A phenylalanine on a loop of the target, with side chains from several parts of the binder gathered around it, was the most distinctive residue of this site. The target was a DUF4188 domain-containing protein from Actinomycetes, and the binder was a 63-residue minibinder with three helices. Nothing was measured in the laboratory; all structures and effects on binding were a model's predictions.

Target sequence: MRTTDFSAVPLAGQANAMFVGATRYAGLGSILLLSRRFFRMVKQMKRMSGYRWHTVYYRFPFTLGTIAFFDDRDALLKFARSKTHRDLMCWITDNGTRHAKAGFIRLYDADPHGYSNGVWRAEDTTMSHIETFTPLSTETAGPPVHRS

Starting binder: DDNPDDKPSEKELRKFVRKLVRLAKKNGFSKETIIFKLEFLKRNSINPKLKKILQEAIEKYRQ

This is the structural model for those sequences.
Amino acid sequence: MRTTDFSAVPLAGQANAMFVGATRYAGLGSILLLSRRFFRMVKQMKRMSGYRWHTVYYRFPFTLGTIAFFDDRDALLKFARSKTHRDLMCWITDNGTRHAKAGFIRLYDADPHGYSNGVWRAEDTTMSHIETFTPLSTETAGPPVHRS
Amino acid sequence: DDNPDDKPSEKELRKFVRKLVRLAKKNGFSKETIIFKLEFLKRNSINPKLKKILQEAIEKYRQ
Repeated sequence: MRTTDFSAVPLAGQANAMFVGATRYAGLGSILLLSRRFFRMVKQMKRMSGYRWHTVYYRFPFTLGTIAFFDDRDALLKFARSKTHRDLMCWITDNGTRHAKAGFIRLYDADPHGYSNGVWRAEDTTMSHIETFTPLSTETAGPPVHRS
Repeated sequence: DDNPDDKPSEKELRKFVRKLVRLAKKNGFSKETIIFKLEFLKRNSINPKLKKILQEAIEKYRQ
């Protein structure tokens, strides 16, 4: 079902803004010193108004990234300007490259429209409808958003 | 498709973990803090071999 109501989906799907970023750290020393600073940043992020969900990924040997979801871009940017996040960024970029060799940050906004049948919160047997909603033929219908 | 040539060998992974623990000890971190750092990397690693090696190191270091 096409909808703008995602209140029943997992927390990440309730968000209207997403942050994706990663840093490739300079070496073992930087990774070793990072963990406390990163942990503090994550703790603050989880306390921010509008925070929904996040995950962290580590790629051997020196890359650590974060995907984080917020209610909207304003909530995300409020976290980005927070002291704890700014302190981490200052440490990372000390003298430009002291602790990081590479990095990126991308911001995304959700399309307000999507699909939910409201049964996502329900038992696994109700999830079978997701397969029946998958278009198996690209030629058979107009956009699913037109029900008239 | 993963590129096999980009995957670190088990030997490289084990060497990395040994160096990390040695460096953590040199920096005066407590046993509990070193285990926390190893668990942090293990939980977030996308490499199953590295997860296993980190778990082995955590178990060995606790003893």

That phenylalanine, Phe60, followed a target strand containing Tyr58, while a helical stretch from Leu28 to Phe39 formed the other side of the site. The binder's first helix reached from target Phe60 to Leu32, its second ran from the helical stretch to the strand, and its third met Tyr58 and Phe60.

## Step 1: F29I and L50W

With F29I and L50W, binding was predicted to be severely compromised. Binder Phe29, in a loop, had rested against target Leu32, and Leu50, in the third helix, against target Tyr58 and Phe60. The variant could not be placed reliably. Tryptophan may have been too bulky beside those rings, but neither swap was tested alone. The starting design was kept.

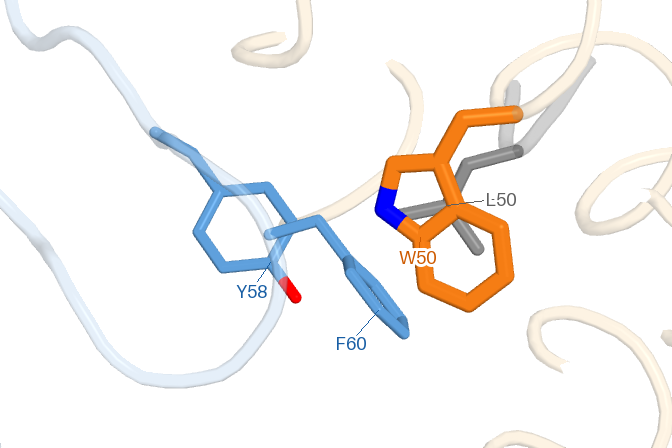
L50W beside target Tyr58 and Phe60, with the old side chain in gray, the new one in orange and target residues in blue. In every panel, a dashed line is a polar contact in that particular model; some don't hold up in repeat predictions, and the text doesn't count them.

## Step 2: L20P and F29I

The L20P and F29I variant, set against the starting design, was a far weaker predicted binder. Binder Leu20 had contacted target Leu28 and Leu32, sharing the latter with binder Phe29, and no dependable arrangement emerged after the swaps. Proline lacks the backbone hydrogen a helix needs, so it may have distorted the first helix as well as removing a hydrophobic contact. Both swaps were dropped.

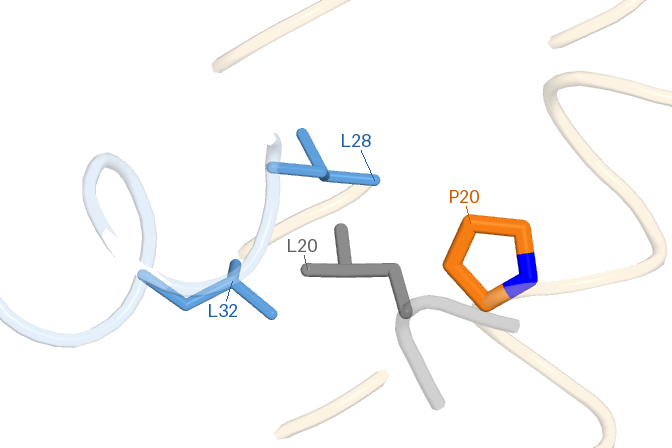
L20P with target Leu28 and Leu32.

## Step 3: L23A and L50K

After L23A and L50K, expected affinity fell sharply, and the starting design stayed. Binder Leu23 had covered target Leu28 and Leu32, which alanine would struggle to reach, while lysine put a charge where binder Leu50 had met the aromatic rings. Both hydrophobic patches may have suffered, though the complex was too uncertain to show new contacts.

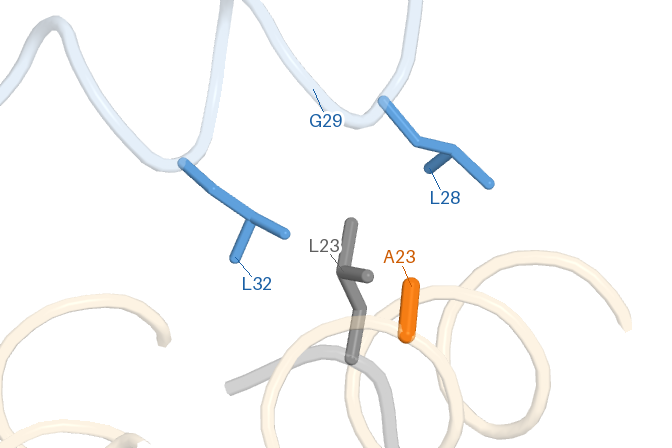
L23A with target Leu28, Gly29 and Leu32.

## Step 4: A24P

According to the model, A24P likely diminished binding. Proline still touched target Leu32, as alanine had, but binder Asn27 and Phe29 both lost their hold on that leucine. This suggested that proline disturbed the end of the first helix and the following loop. Ala24 was retained.

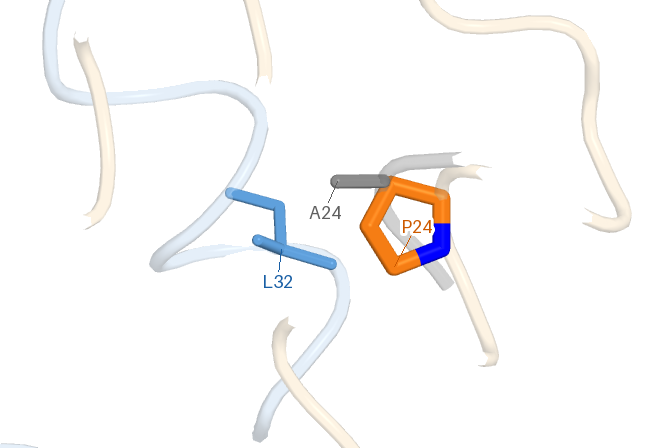
A24P with target Leu32.

## Step 5: E12K and L41M

Together, E12K and L41M lowered predicted affinity and were set aside. In the binder's first helix, Glu12 had grazed target Phe60, whereas lysine made no lasting contact. In the second, methionine kept Leu41's contact with target Tyr58, and neighbouring Phe40 gained one with target Phe39. These contacts did not explain the decline.

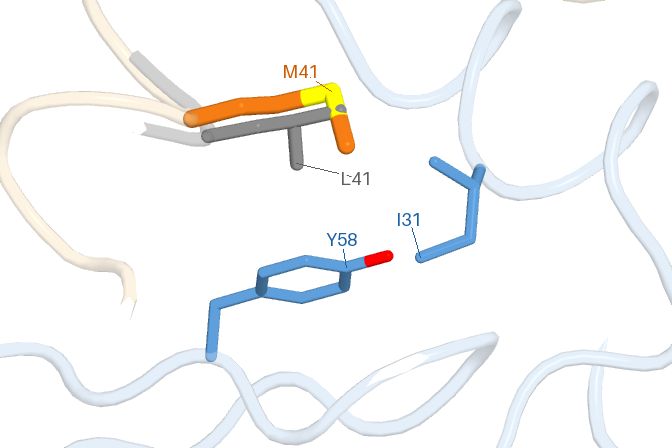
L41M with target Ile31 and Tyr58.

## Step 6: E12D

With E12D, modelled binding was essentially untouched. Aspartate kept the negative charge and, like glutamate, only brushed target Phe60, as might be expected at the rim of an interface. Binder Asn27 slipped away from target Leu32 at no evident cost. The starting design remained the best design so far.

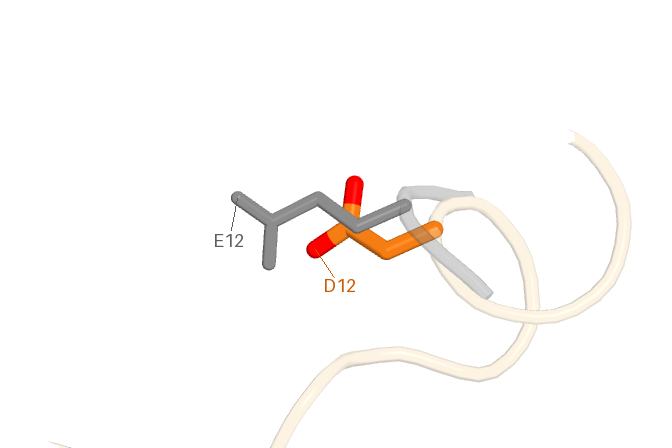
E12D, with no target residue near enough to be drawn.

## Step 7: L13M

The L13M variant was a stronger predicted binder than the starting design. Both side chains lay against target Phe60 from the first helix, and binder Asn27 again loosened from target Leu32. Methionine's flexible chain and polarizable sulfur may have fitted the aromatic ring better than branched leucine did. This became the best design so far.

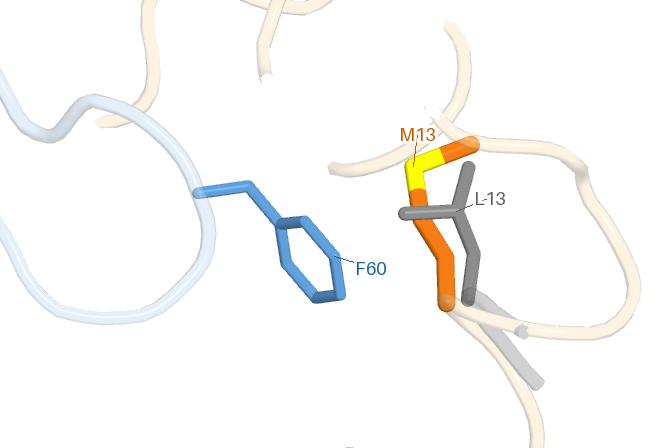
L13M with target Phe60.

## Step 8: N3S and T33E

After N3S and T33E, computed affinity decreased. Neither original residue had held a steady contact. Ser3, in the binder's opening loop, skimmed target Arg59, which formed a salt bridge with binder Asp2. Glu33, in the second helix, formed another with target Arg36.

Binder Phe29 and Lys37 also gained packing against target Arg36 and Ser35, respectively, but binder Phe36 and Phe40 left Ser35, and binder Leu41 left target Ile31. The second helix may have shifted at a cost the new charge pairs could not repay. The pair was not kept.

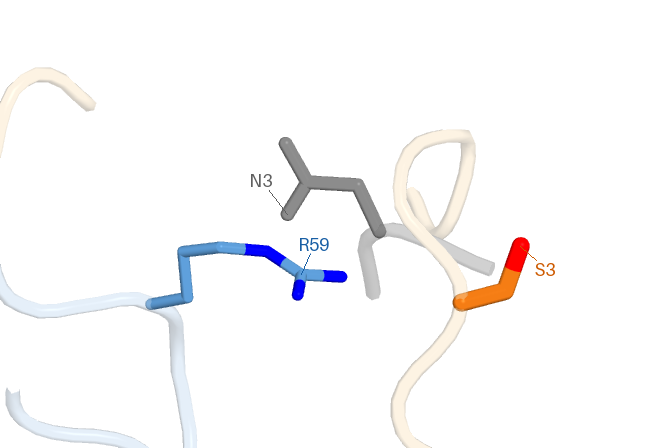
N3S with target Arg59.

## Step 9: L20K and L23K

By the model's account, L20K and L23K greatly diminished binding. Both first-helix leucines had lain against target Leu28 and Leu32, and the variant found no trustworthy placement. Burying charged lysines against those nonpolar side chains would mean shedding water without a compensating partner, a likely reason for the loss. The leucines stayed.

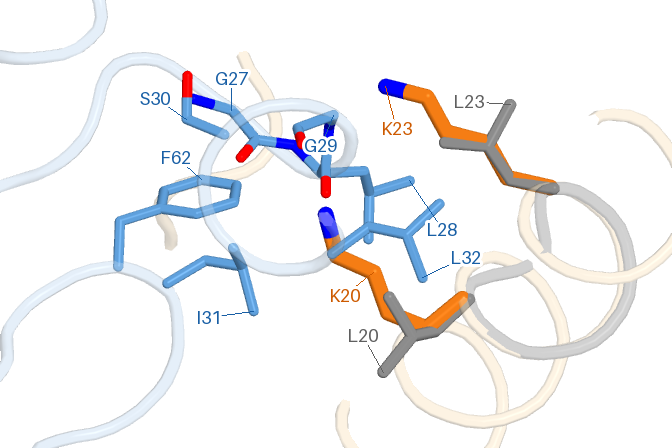
L20K and L23K laid onto the earlier design's pose, near target residues including Leu28, Ile31, Leu32 and Phe62.

## Step 10: N27M and T33E

The combined effect of N27M and T33E was to raise predicted affinity. At the end of the first helix, Asn27 had only grazed target Leu32, while the longer, nonpolar methionine settled against target Leu33. Binder Glu33 lay along target Arg36 and formed a salt bridge with it, where threonine had made no steady contact. Binder Phe29 lost its contact with target Leu32.

Since T33E had also appeared in step 8, the salt bridge evidently did not guarantee a gain, and neither swap could be credited alone. Both joined L13M in the best design so far.

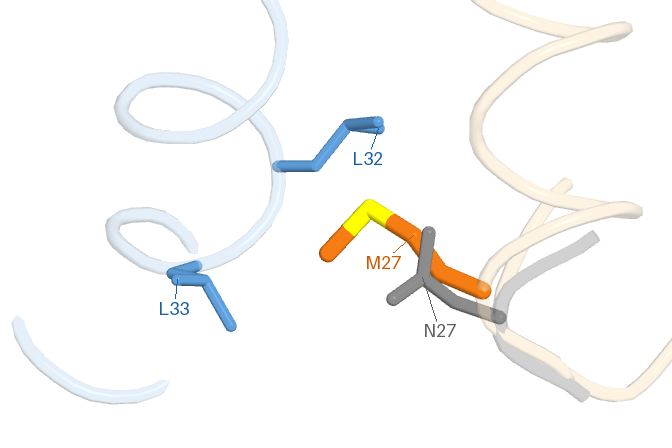
N27M with target Leu32 and Leu33.

## Step 11: F16R and L41I

With F16R and L41I, binding was expected to be badly compromised. Binder Phe16, in the first helix, had nestled among target Leu28, Phe60, Pro61 and Phe62; arginine kept only Phe60. At binder position 41, isoleucine held target Tyr58 but traded Ile31 for Phe60.

Binder Pro8 also lost target Phe60, while target Tyr58 lost its contact with binder Leu50 and its backbone hydrogen bond with binder Ile46. A charge in the hydrophobic cluster plausibly unsettled this region, although isoleucine may have contributed. Neither swap was carried forward.

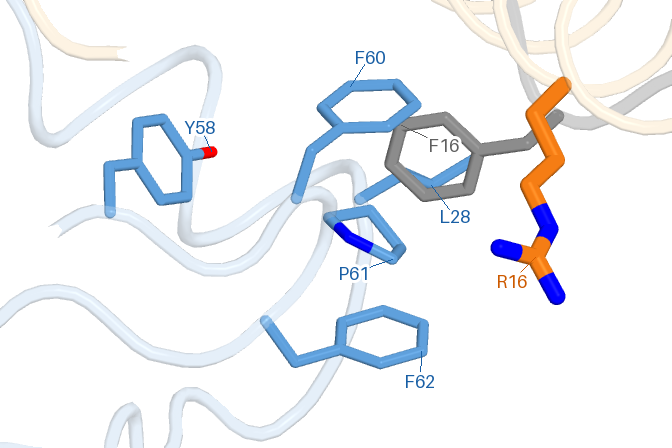
F16R with target Leu28, Tyr58, Phe60, Pro61 and Phe62.

## Step 12: I46L and L50D

Set against the best design so far, the I46L and L50D variant was a weaker binder in the model and was discarded. Leu46, in a binder loop, preserved the backbone hydrogen bond to target Tyr58 and the contact with Tyr57, but lost Arg59. Binder Asp50 left target Tyr58 and scarcely reached Phe60, which binder Glu12 now leaned against. A short, charged side chain probably covered those rings poorly, though its effect was not isolated.

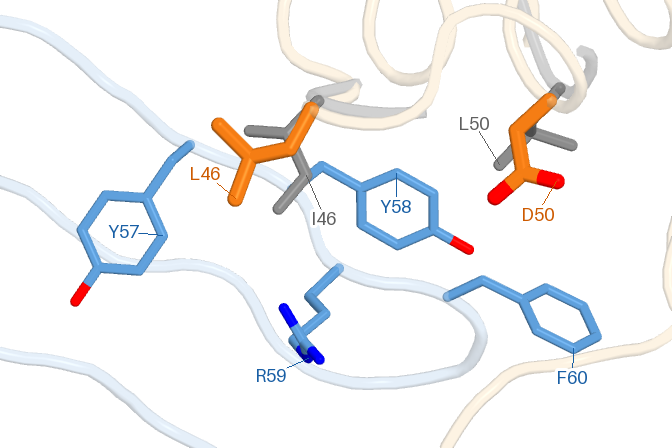
I46L and L50D with target Tyr57, Tyr58, Arg59 and Phe60.

## Step 13: M13D and K37Y

After M13D and K37Y, predicted affinity dropped steeply. Binder Met13 had contacted target Phe60. Lys37, in the binder's second helix, had lain against target Leu32 and hydrogen-bonded to its backbone and to Ser35. With no reliable complex to inspect, the likely reasons were that aspartate suited the ring poorly and that tyrosine could not reproduce lysine's bonding geometry. Both swaps were dropped.

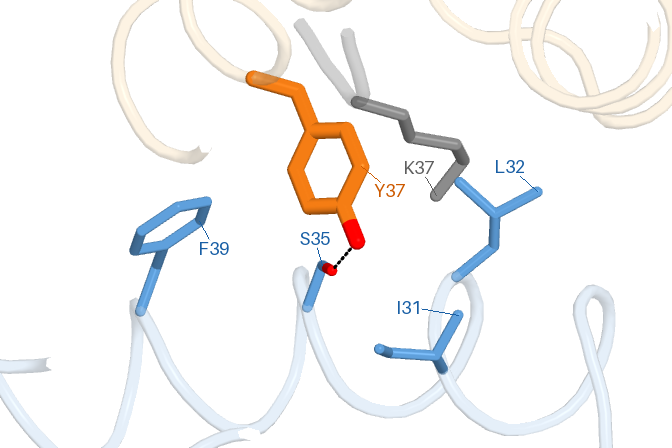
K37Y with target Ile31, Leu32, Ser35 and Phe39.

## Step 14: L23M

From what the model showed, L23M likely had little effect on binding. Methionine kept the contact with target Leu32 but gave up Leu28, while binder Met27 gained one with target Gly29. The position appeared to tolerate another hydrophobic side chain of similar size, but Leu23 was retained.

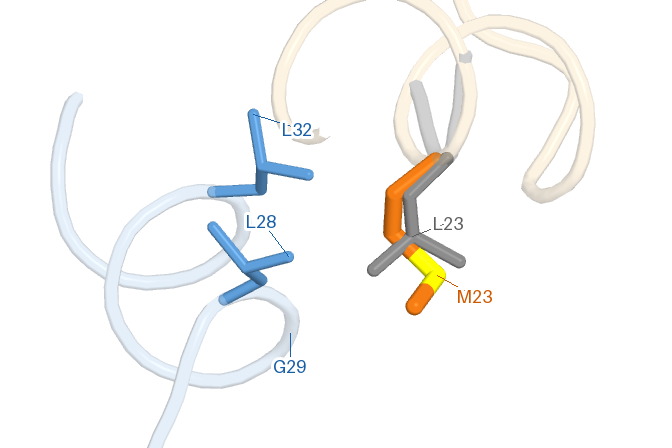
L23M with target Leu28, Gly29 and Leu32.

## Step 15: M13F and N44D

Together, M13F and N44D lowered computed affinity greatly. Binder Phe13 still met target Phe60. In the second helix, Asn44 had touched target Val56 and paired backbone to backbone with Tyr58; aspartate instead lay against Tyr57 and Tyr58, with a different hydrogen bond to the latter's backbone.

Binder Phe16 lost target Phe62, binder Lys37 lost its bond to target Leu32, and binder Phe40 moved from target Phe38 to Val56. Although binder Phe29 gained target Leu32 and Arg36, the pattern suggested a poorer seating, which either swap could have caused. Neither was kept.

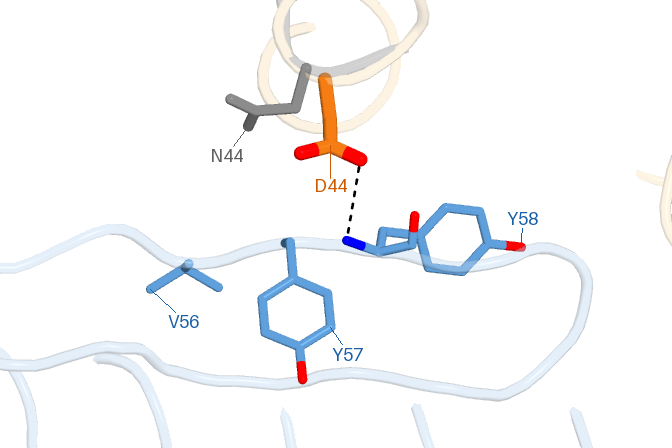
N44D with target Val56, Tyr57 and Tyr58, the old binder laid onto the new pose.

## Step 16: K19G and L50K

With K19G and L50K, modelled binding was heavily compromised, and the pair was rejected. Binder position 19 stayed in glancing contact with target Leu28, though glycine may have loosened the first helix. Binder Lys50 kept target Phe60 but lost Tyr58, whose backbone bond to binder Ile46 also disappeared, and binder Leu41 left target Ile31. Every replacement of Leu50 had accompanied a predicted loss, although always alongside another swap.

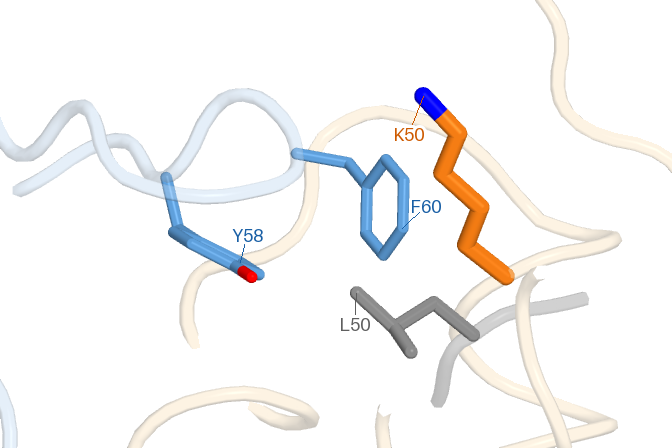
L50K with target Tyr58 and Phe60.

## Step 17: K15R and S45A

The K15R and S45A variant was a stronger predicted binder than the best design so far, and both swaps were kept. Neither lysine nor arginine at position 15, in the first helix, held a steady target contact. In the binder loop, alanine only brushed target Tyr58, as serine had. The contacts did not explain the gain; an effect on the binder's own conformation was one possibility.

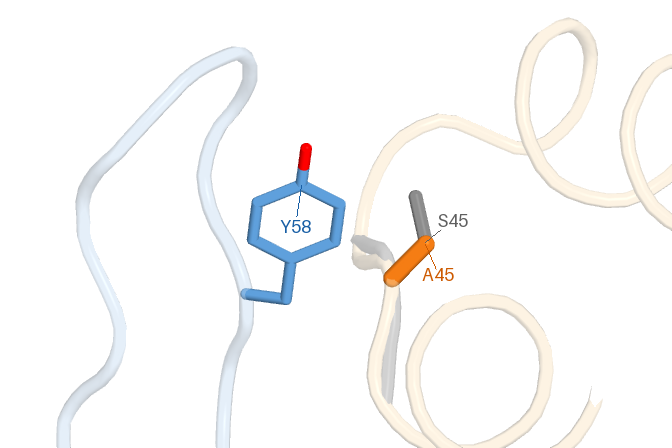
S45A with target Tyr58.

## The final design and the target's preferences

The best design overall carried L13M, K15R, N27M, T33E and S45A. It was predicted to bind far better than the start, with a confidently modelled interface.

Final binder: DDNPDDKPSEKEMRRFVRKLVRLAKKMGFSKEEIIFKLEFLKRNAINPKLKKILQEAIEKYRQ

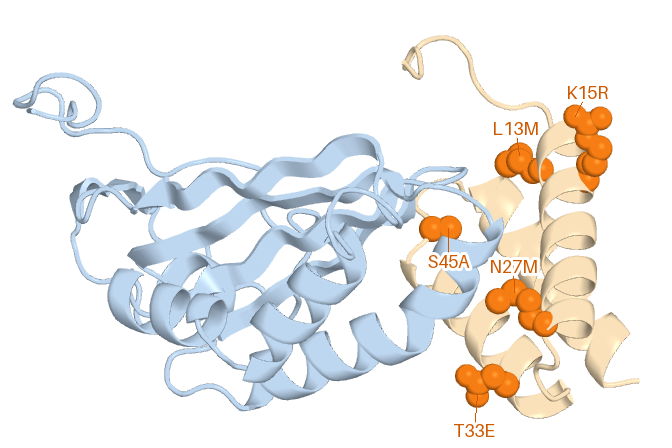
The whole final complex, with the target in pale blue, the binder in pale orange and side chains that differ from the start as orange spheres.

The predictions favored hydrophobic cover on both sides of the site. Around target Tyr58 and the Phe60 loop, that meant binder Phe16, Leu41 and Leu50, with methionine at position 13, the only gain traced to a single swap. Against target Leu28 and Leu32, it meant binder Leu20, leucine or methionine at 23, and Ala24. Binder Met27 and Glu33 were favored as a pair, reaching target Leu33 and Arg36, as were binder Arg15 and Ala45, for unclear reasons.

The favored designs also preserved binder Lys37's hydrogen bonds to target Leu32 and Ser35, and the backbone bonds from binder Asn44 and Ile46 to target Tyr58. Binder Phe36 and Phe40 covered target Phe39 and Phe38, respectively, but were never varied. The predictions argued against proline in the first helix and, on the evidence of paired swaps, against charges at binder positions 13, 16, 20, 23 and 50, or salt bridges gained at the expense of existing packing.